Student: Which surface does this nanobody cover on its target, an XRE family transcriptional regulator from Bacteroidales? I number both chains sequentially, without an antibody numbering scheme.

Target: MTINERFGKIIRILYGGNKSAFASAIGVTPSVVDNITGKRQGNPSFEVIEKVSALAEVNIEWLITGKGEAFDFRSEEERRAQDIRRTSEVEIKLIEMLSTKDDTIRQQAEDIGRLKERINQLERRLEKTAGGANIEHTANAG

Starting nanobody: QVQLQESGGGLVQAGGSLRLSCAASGSDLSGYPMGWYRQAPGKQREFVAISGPGANLYAGSVKGRFTISRDNAKNTVYLQMNSLEPEDTAVYYCNVRLNGQNYWGQGTQVTVSA

In silico complex, binder last:
């Protein structure tokens, strides 16, 4: 989707296709809007983009880059929370991928634990030695 | 020139409902998006909902609970607020943008008690 098509999306969704109403809302002439969205497919100037940024309902990063959602109305708290969830989703997927390969590691750790317990039981008969497996846990990072 | 007046705010318990109205005068606004914003004490004004000729759009925090509508014959936009939570407590403002300028109402207080 080109930047020209993204301007067209703003007009279609928020202004019902009315280029003159959009031009009025951002404080430009209708000919400026028609140059961008019409046959010429002209590049919007920085000044036009800045005027569109005054529309609180439009995600200006999306307008410029095409990335994200056109009408992202999340609060700062919601944006932070979603970024955390996305990070968590990626981490969960990585854990799942590693979990299928790490099932062997867990089985081996269980086997080691059983063997250590057996050794501990034999040692109690001889010396009262308590043995334990050293299991390292990774602390969660926020 | 363009004047907006909100009404319908008040005190309501969590889980309750309120309906806000924003009456506009001074211009025909049928071709322009009209929206609701809110500002809690000590926070920045934030978007709530907008009703445009093409679509209605909502902030993620209110989607499914709030419904925006408009009556162009009365030059009025409404915000139906259901399943209210204490976090919805704020002054709610009506907005329209035309001629490169934002027009705001005076605001109506919404208070949601636990």
């Amino acid at each position: 989707m080109t930047i020209n098509e993204r301007f067209g999306k703003i007009i279609r969704i928020l202004y019902g296709g009315n280029k003159s109403a959009f031009a009025s809302a951002i404080g430009v002439t209708p000919s400026v809007v028609d140059n961008i969205t019409g046959k010429r497919q002209g590049n919007p100037s920085f000044e036009v983009i800045e005027k569109v940024s005054a529309l609180a309902e439009v995600n200006i990063e999306w307008l410029i880059t095409g990335k994200g959602e056109a009408f992202d109305f999340r609060s700062e708290e919601e944006r932070r929370a979603q970024d955390i969830r996305r990070t968590s989703e990626v981490e969960i997927k990585l854990i799942e991928m590693l979990s299928t390969k790490d099932d062997t590691i867990r089985q081996q750790a269980e086997d080691i634990g059983r063997l250590k317990e057996r050794i501990n039981q034999l040692e109690r008969r001889l010396e009262k030695t308590a043995g334990g497996a050293n299991i390292e846990h990774t602390a969660n990072a926020g | 020139q363009v004047q907006l007046q909100e009404s319908g705010g008040g005190l309501v318990q969590a889980g309750g409902s309120l309906r806000l109205s924003c009456a506009a005068s001074g211009s025909d606004l049928s071709g322009y998006p009209m929206g609701w914003y809110r500002q809690a004490p000590g926070k920045q004004r934030e978007f709530v909902a907008i009703s445009g000729p093409g679509a209605n759009l909502y902030a993620g925090s209110v989607k499914g609970r709030f419904t925006i509508s408009r009556d162009n014959a009365k030059n009025t936009v409404y915000l139906q607020m259901n399943s209210l939570e204490p976090e919805d407590t704020a002054v709610y403002y009506c907005n329209v943008r035309l001629n490169g300028q934002n027009y705001w109402g005076q605001g109506t207080q919404v208070t949601v008690s636990a």

Tutor: It covers helical patches around target L14 and Y15 and around A21, S24 and A25, plus loop residues L55, A56, E57 and F73. Every structure and outcome here comes from computation, with nothing measured experimentally.

Student: In the first trial, how does the binder mutation set A55S/N99G/G100P affect recognition of the target?

Tutor: Predicted recognition suffers, so the starting design remains the reference. Binder A55 makes a backbone hydrogen bond with target I13, while N99 and G100 in CDR3 bond to target S24. The variant has no reliable pose. Proline lacks a backbone NH and restricts the chain, which may disturb CDR3, but the mutations are not tested separately.

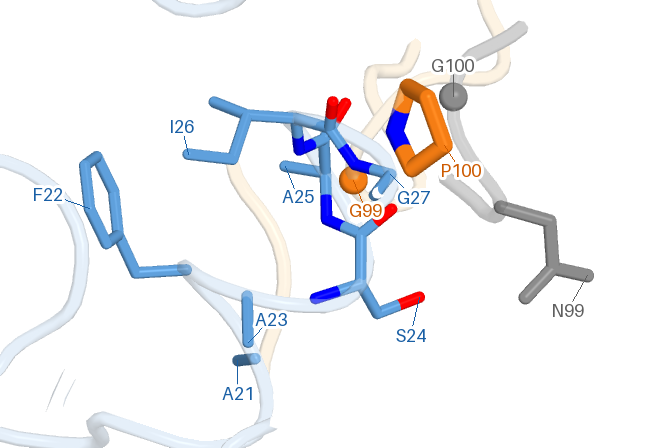
N99G/G100P on the reference pose near target S24, A25 and I26, with old side chains gray, new ones orange and target residues blue. Dashes in these pictures mark polar contacts in a single prediction; only those that persist from model to model count as bonds in the text.

Student: What does P53R/Y58R/G100L do to binding?

Tutor: It greatly weakens predicted binding. In the reference, binder P53 rests against target Y15, Y58 grazes target F73, and G100 bonds to target S24. The variant cannot be placed with confidence. Trading rings for charged arginines could cost nonpolar contact, and leucine could crowd the CDR3 turn.

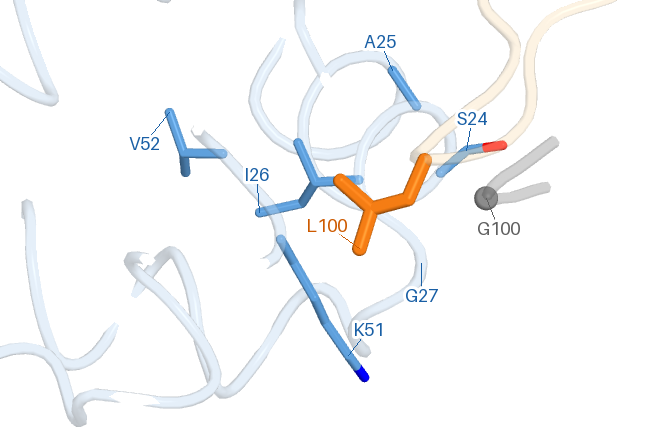
G100L on the reference pose, beside target S24, A25 and I26.

Student: Does G54L/N99L/G100S hurt binding?

Tutor: Yes, the prediction is much worse, with no dependable pose. Binder G54 in CDR2 lies lightly against target R12, I13, L14 and G16. Leucine at 99 cannot make asparagine's side-chain hydrogen bond, and replacing both glycines may strain their loops.

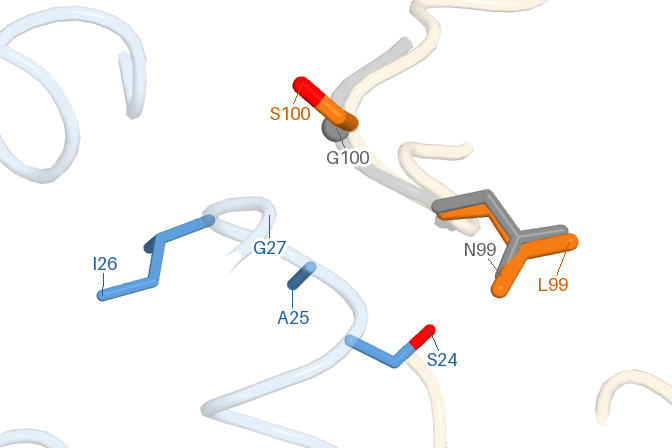
N99L/G100S on the reference pose, near target S24 through G27.

Student: I only have budget for variants that improve binding. Does G54R/L98I qualify?

Tutor: It doesn't; predicted binding falls sharply and the pose becomes uncertain. Binder L98 only brushes target S24 and A25, and isoleucine is a modest change. I suspect arginine at 54 more, since it adds bulk and positive charge near target R12, though nothing isolates it.

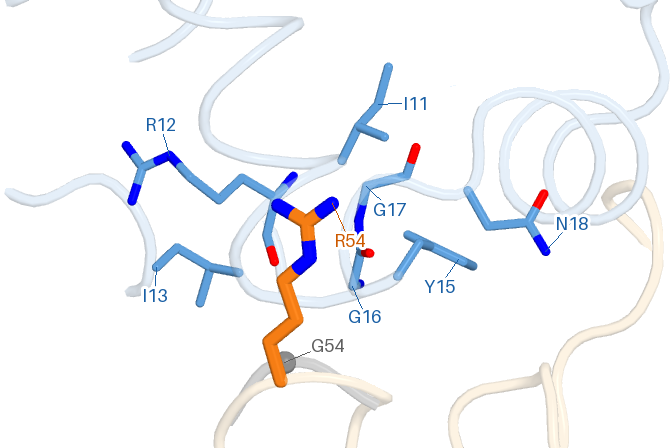
G54R on the reference pose, near target R12, I13, Y15 and G16.

Student: How should Y58N/N99S/G100P rank against the reference?

Tutor: Far below it in predicted binding. Binder Y58 has little contact to lose, whereas N99 and G100 hold the backbone of target S24. With no trustworthy new pose, I can only infer that proline at 100 may again disrupt that pairing.

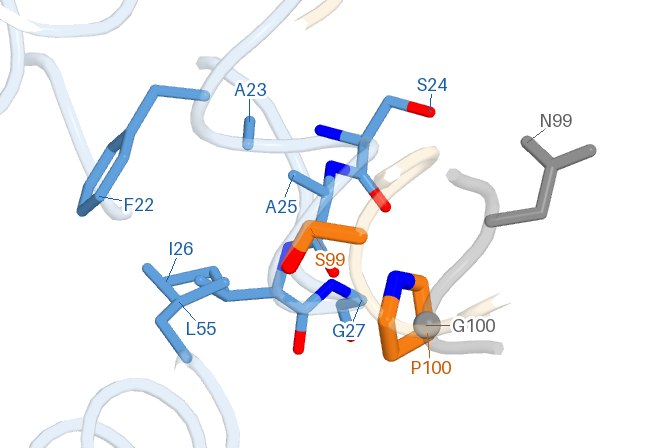
N99S/G100P on the reference pose, near target S24, A25 and I26.

Student: Is Y32H/N99S predicted to bind more strongly?

Tutor: No, it appears comparable, and the reference stays. Binder Y32 in CDR1 packs against target A21 and S24 and hydrogen-bonds to S24; histidine keeps only the A21 contact. S99 loses asparagine's side-chain bond to S24 but retains the backbone bonds. Framework Y37 also loses contact with target A56. This suggests that the backbone at 99 matters more than its side-chain bond.

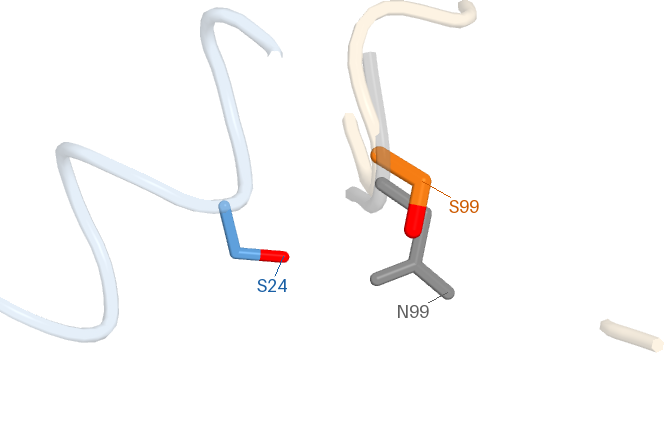
N99S beside target S24.

Student: Can you help me understand the effect of P33I/P53V/R97M on recognition?

Tutor: Predicted recognition suffers badly, and no clear pose emerges. Binder P33 lies against target L14 and Y15, and P53 against Y15. R97 packs on target A25 and L55 and bonds to the A25 backbone. The replacements are all hydrophobic, so the loss may reflect the prolines' shape, the missing arginine bond, or both.

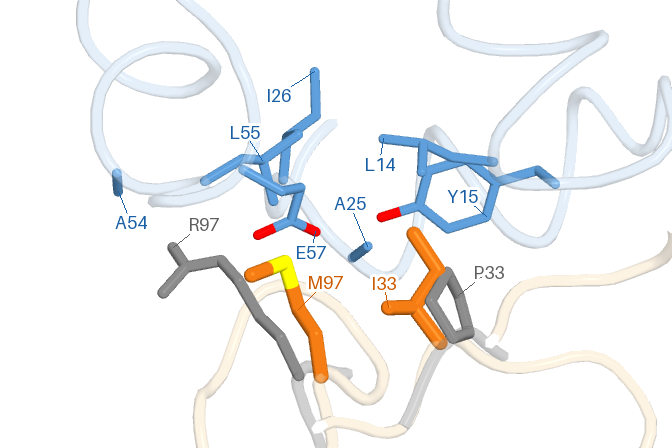
R97M/P33I on the reference pose, near target L14, Y15, A25 and L55.

Student: What does G52V/R97Y do to binding?

Tutor: It greatly strengthens predicted binding, and this becomes the reference. Binder G52 hardly reaches target L14, whereas valine packs against it. Y97 keeps arginine's contacts with target A25 and L55, adds I26 and A54, and bonds to the backbone of K51 instead of A25. A ring with a polar tip seems well suited to this largely nonpolar patch, though the mutations share the credit. The gain comes despite binder A55 losing its bond to target I13 and N99 losing some bonding to S24.

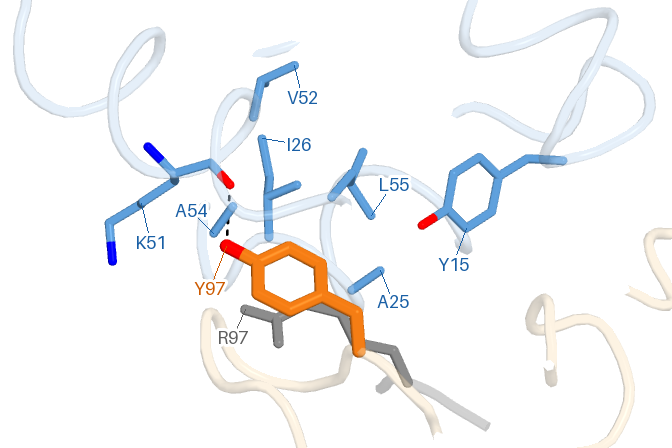
R97Y among target A25, I26, K51, A54 and L55.

Student: Does I50T/L57F/Y58F hurt binding?

Tutor: No, it is predicted to help, and all three mutations carry forward. In CDR2, T50 keeps isoleucine's contact with target E57 and adds a hydrogen bond, as suits a hydroxyl beside a carboxylate. Binder F57 reaches target I13 as well as F73, where the outgoing leucine packs only on F73. Position 58 still just skims F73. The new bond and broader packing are both plausible causes.

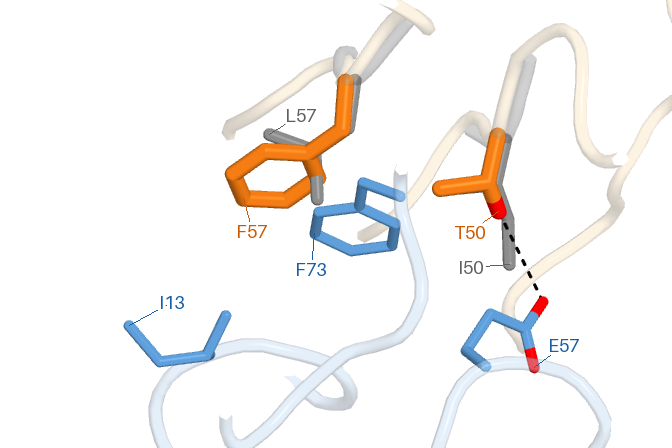
L57F/I50T with target I13, E57 and F73.

Student: On my budget, does Y32H/V52A/F57W qualify as an improvement?

Tutor: It doesn't; predicted binding drops steeply, leaving no credible pose. Binder Y32 now covers target A21, S24 and A25, V52 meets L14, and F57 meets I13 and F73. Y32H is tolerated in the earlier trial with N99S, so I lean toward alanine being too short or tryptophan too large, although the background differs.

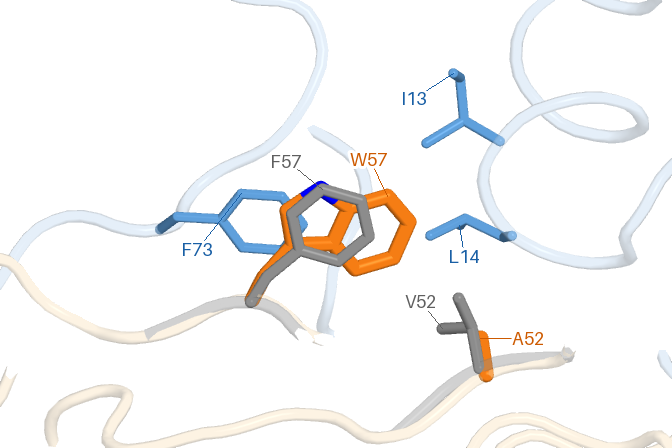
F57W/V52A on the reference pose, near target I13, L14 and F73.

Student: Where does F58L rank?

Tutor: Above the reference in predicted binding, so it takes over. Either side chain makes only glancing contact with target F73, so local contacts don't explain the gain. The pose shifts, however: framework Y37 gains a hydrogen bond to the backbone of target E57, and framework F47 now packs against target D72. The benefit may be indirect.

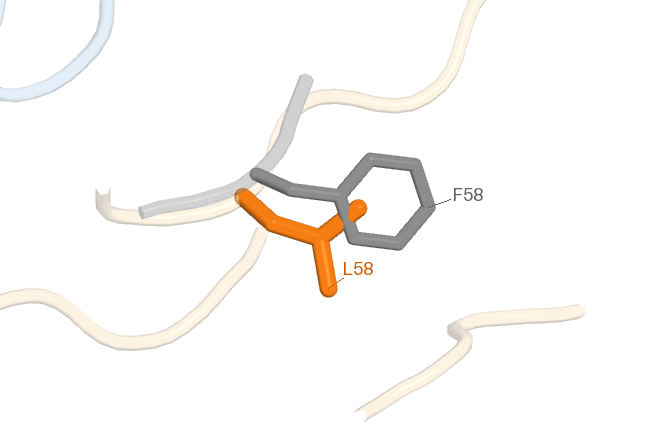
F58L, with no target residue close enough to be drawn.

Student: Is V52W predicted to bind more strongly?

Tutor: No, far more weakly, and this time a single mutation is responsible. Binder V52 fits against target L14, while the tryptophan variant has no convincing pose. The likely reading is that there is room for a small branched side chain but not a large double ring.

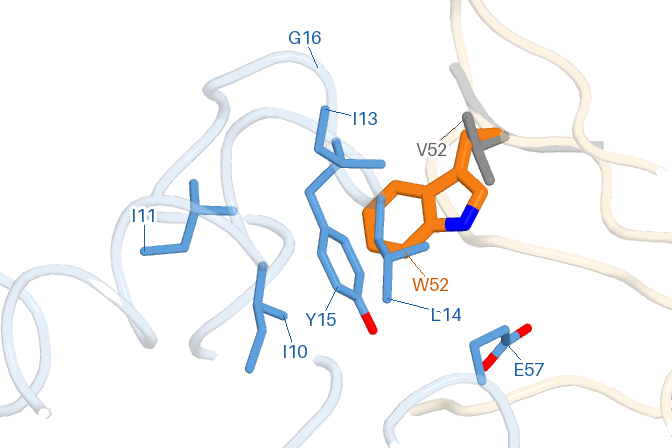
V52W on the reference pose, near target I13, L14 and Y15.

Student: How does P33L/F57L/N99E affect recognition?

Tutor: Predicted recognition suffers greatly, and the placement is unresolved. The mutations touch binder P33 against target L14 and Y15, F57 against I13 and F73, and N99, whose backbone pairs with S24 and A25. Leucine at 57 supports a pose in earlier designs, so losing the proline or adding a charge at 99 seems more suspect.

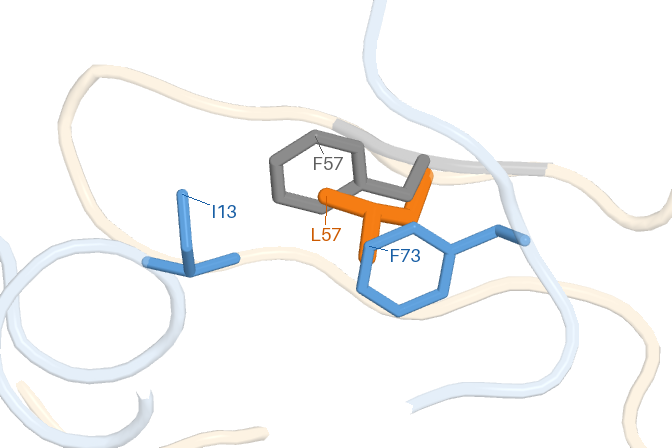
F57L on the reference pose, beside target I13 and F73.

Student: What does F57I/N99I do to binding?

Tutor: It weakens predicted binding substantially, and the nanobody adopts a different pose. Binder I57 keeps target F73 but loses I13. I99 packs against target A21 instead of making backbone bonds with S24 and A25. Isoleucine's branching may disfavor that CDR3 conformation, though either mutation could drive the move.

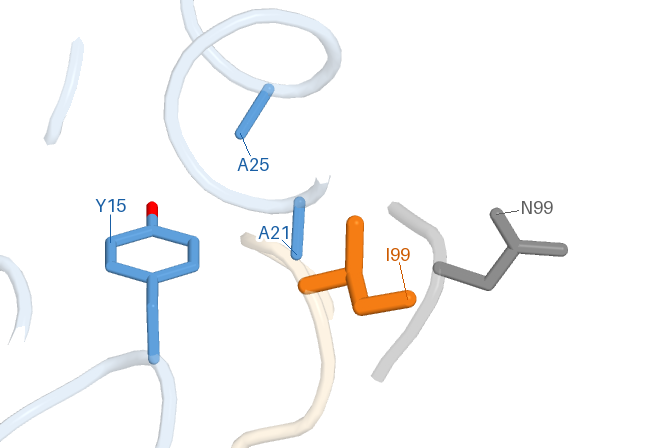
N99I near target Y15, A21 and A25, with the old binder laid onto the new pose.

Student: Does L58P/Y97W/N102Q hurt binding?

Tutor: Yes, severely in the prediction, and the pose changes. Binder W97 lies against target R12 and I13, away from tyrosine's site around A25, I26 and L55. Q102 loses the bond that N102 makes to the backbone of target A54, and neither it nor P58 holds a steady contact. Tryptophan is bulkier and lacks the hydroxyl, which may spoil the fit, but proline could also distort CDR2.

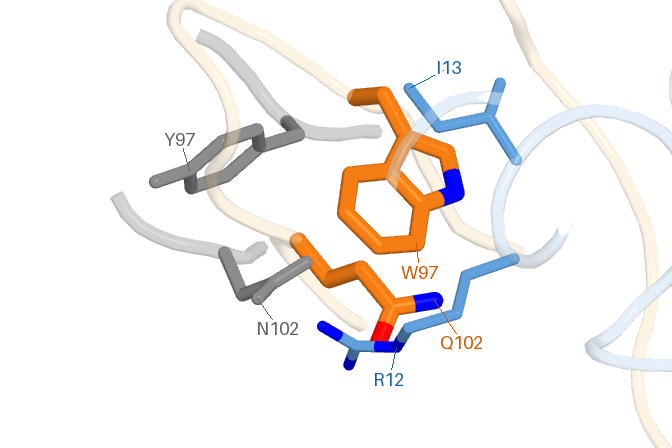
Y97W/N102Q near target R12 and I13, with the old binder laid onto the new pose.

Student: Does P33I/T50S/Y97M earn a place in my budget?

Tutor: It doesn't; predicted binding goes far down, with the nanobody seated differently. Binder I33 meets target F73 instead of L14 and Y15. S50 loses the bond to target E57 despite keeping a hydroxyl, and M97 lies against E57, without tyrosine's packing or its bond to K51. With the whole pose rearranged, I can't assign individual blame.

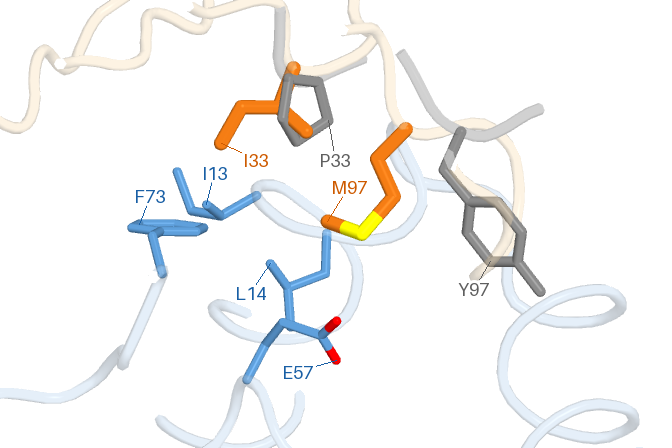
Y97M/P33I near target I13, L14, E57 and F73, with the old binder laid onto the new pose.

Student: Which design is best overall?

Tutor: The reference from the F58L trial, carrying I50T/G52V/L57F/Y58L/R97Y. Its modelled interface is confident, and its predicted binding is far better than that of the start.

Final nanobody: QVQLQESGGGLVQAGGSLRLSCAASGSDLSGYPMGWYRQAPGKQREFVATSVPGANFLAGSVKGRFTISRDNAKNTVYLQMNSLEPEDTAVYYCNVYLNGQNYWGQGTQVTVSA

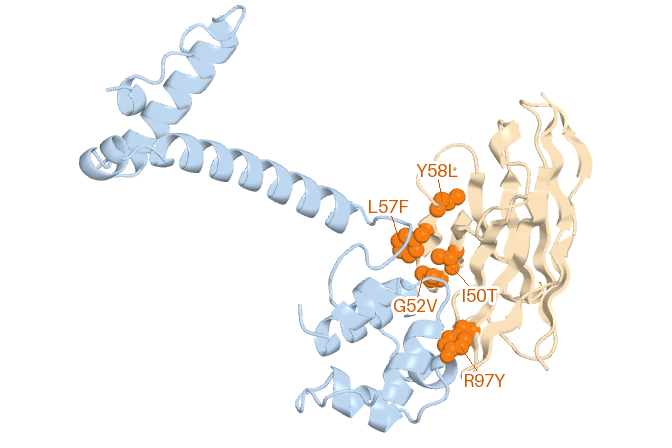
The whole final complex, with the target pale blue, the binder pale orange and side chains that differ from the start as orange spheres.

Student: So what does this target want from a binder?

Tutor: The predictions favor closely fitted nonpolar contacts with hydrogen bonds at their edges. That means tyrosine at binder 97, covering target A25, I26, A54 and L55 and bonding to the K51 backbone. It also means a small hydrophobe like valine at 52 against target L14, phenylalanine at 57 against I13 and F73, and threonine at 50 bonding to E57. Leucine is favored at 58, apparently for how the binder sits.

They also favor keeping binder P33 and P53 against target Y15, Y32 over A21, the N99 and G100 backbone along S24 and A25, and N102 bonded to A54. Framework Y37, F47 and W104 complete the contact around target A56, D72 and F73.

The clearest thing to avoid is tryptophan at 52. Replacing binder P33, P53, G54 or G100, or putting tryptophan at 57 or 97, also accompanies poorer predictions, but always alongside other mutations, so those warnings are less certain.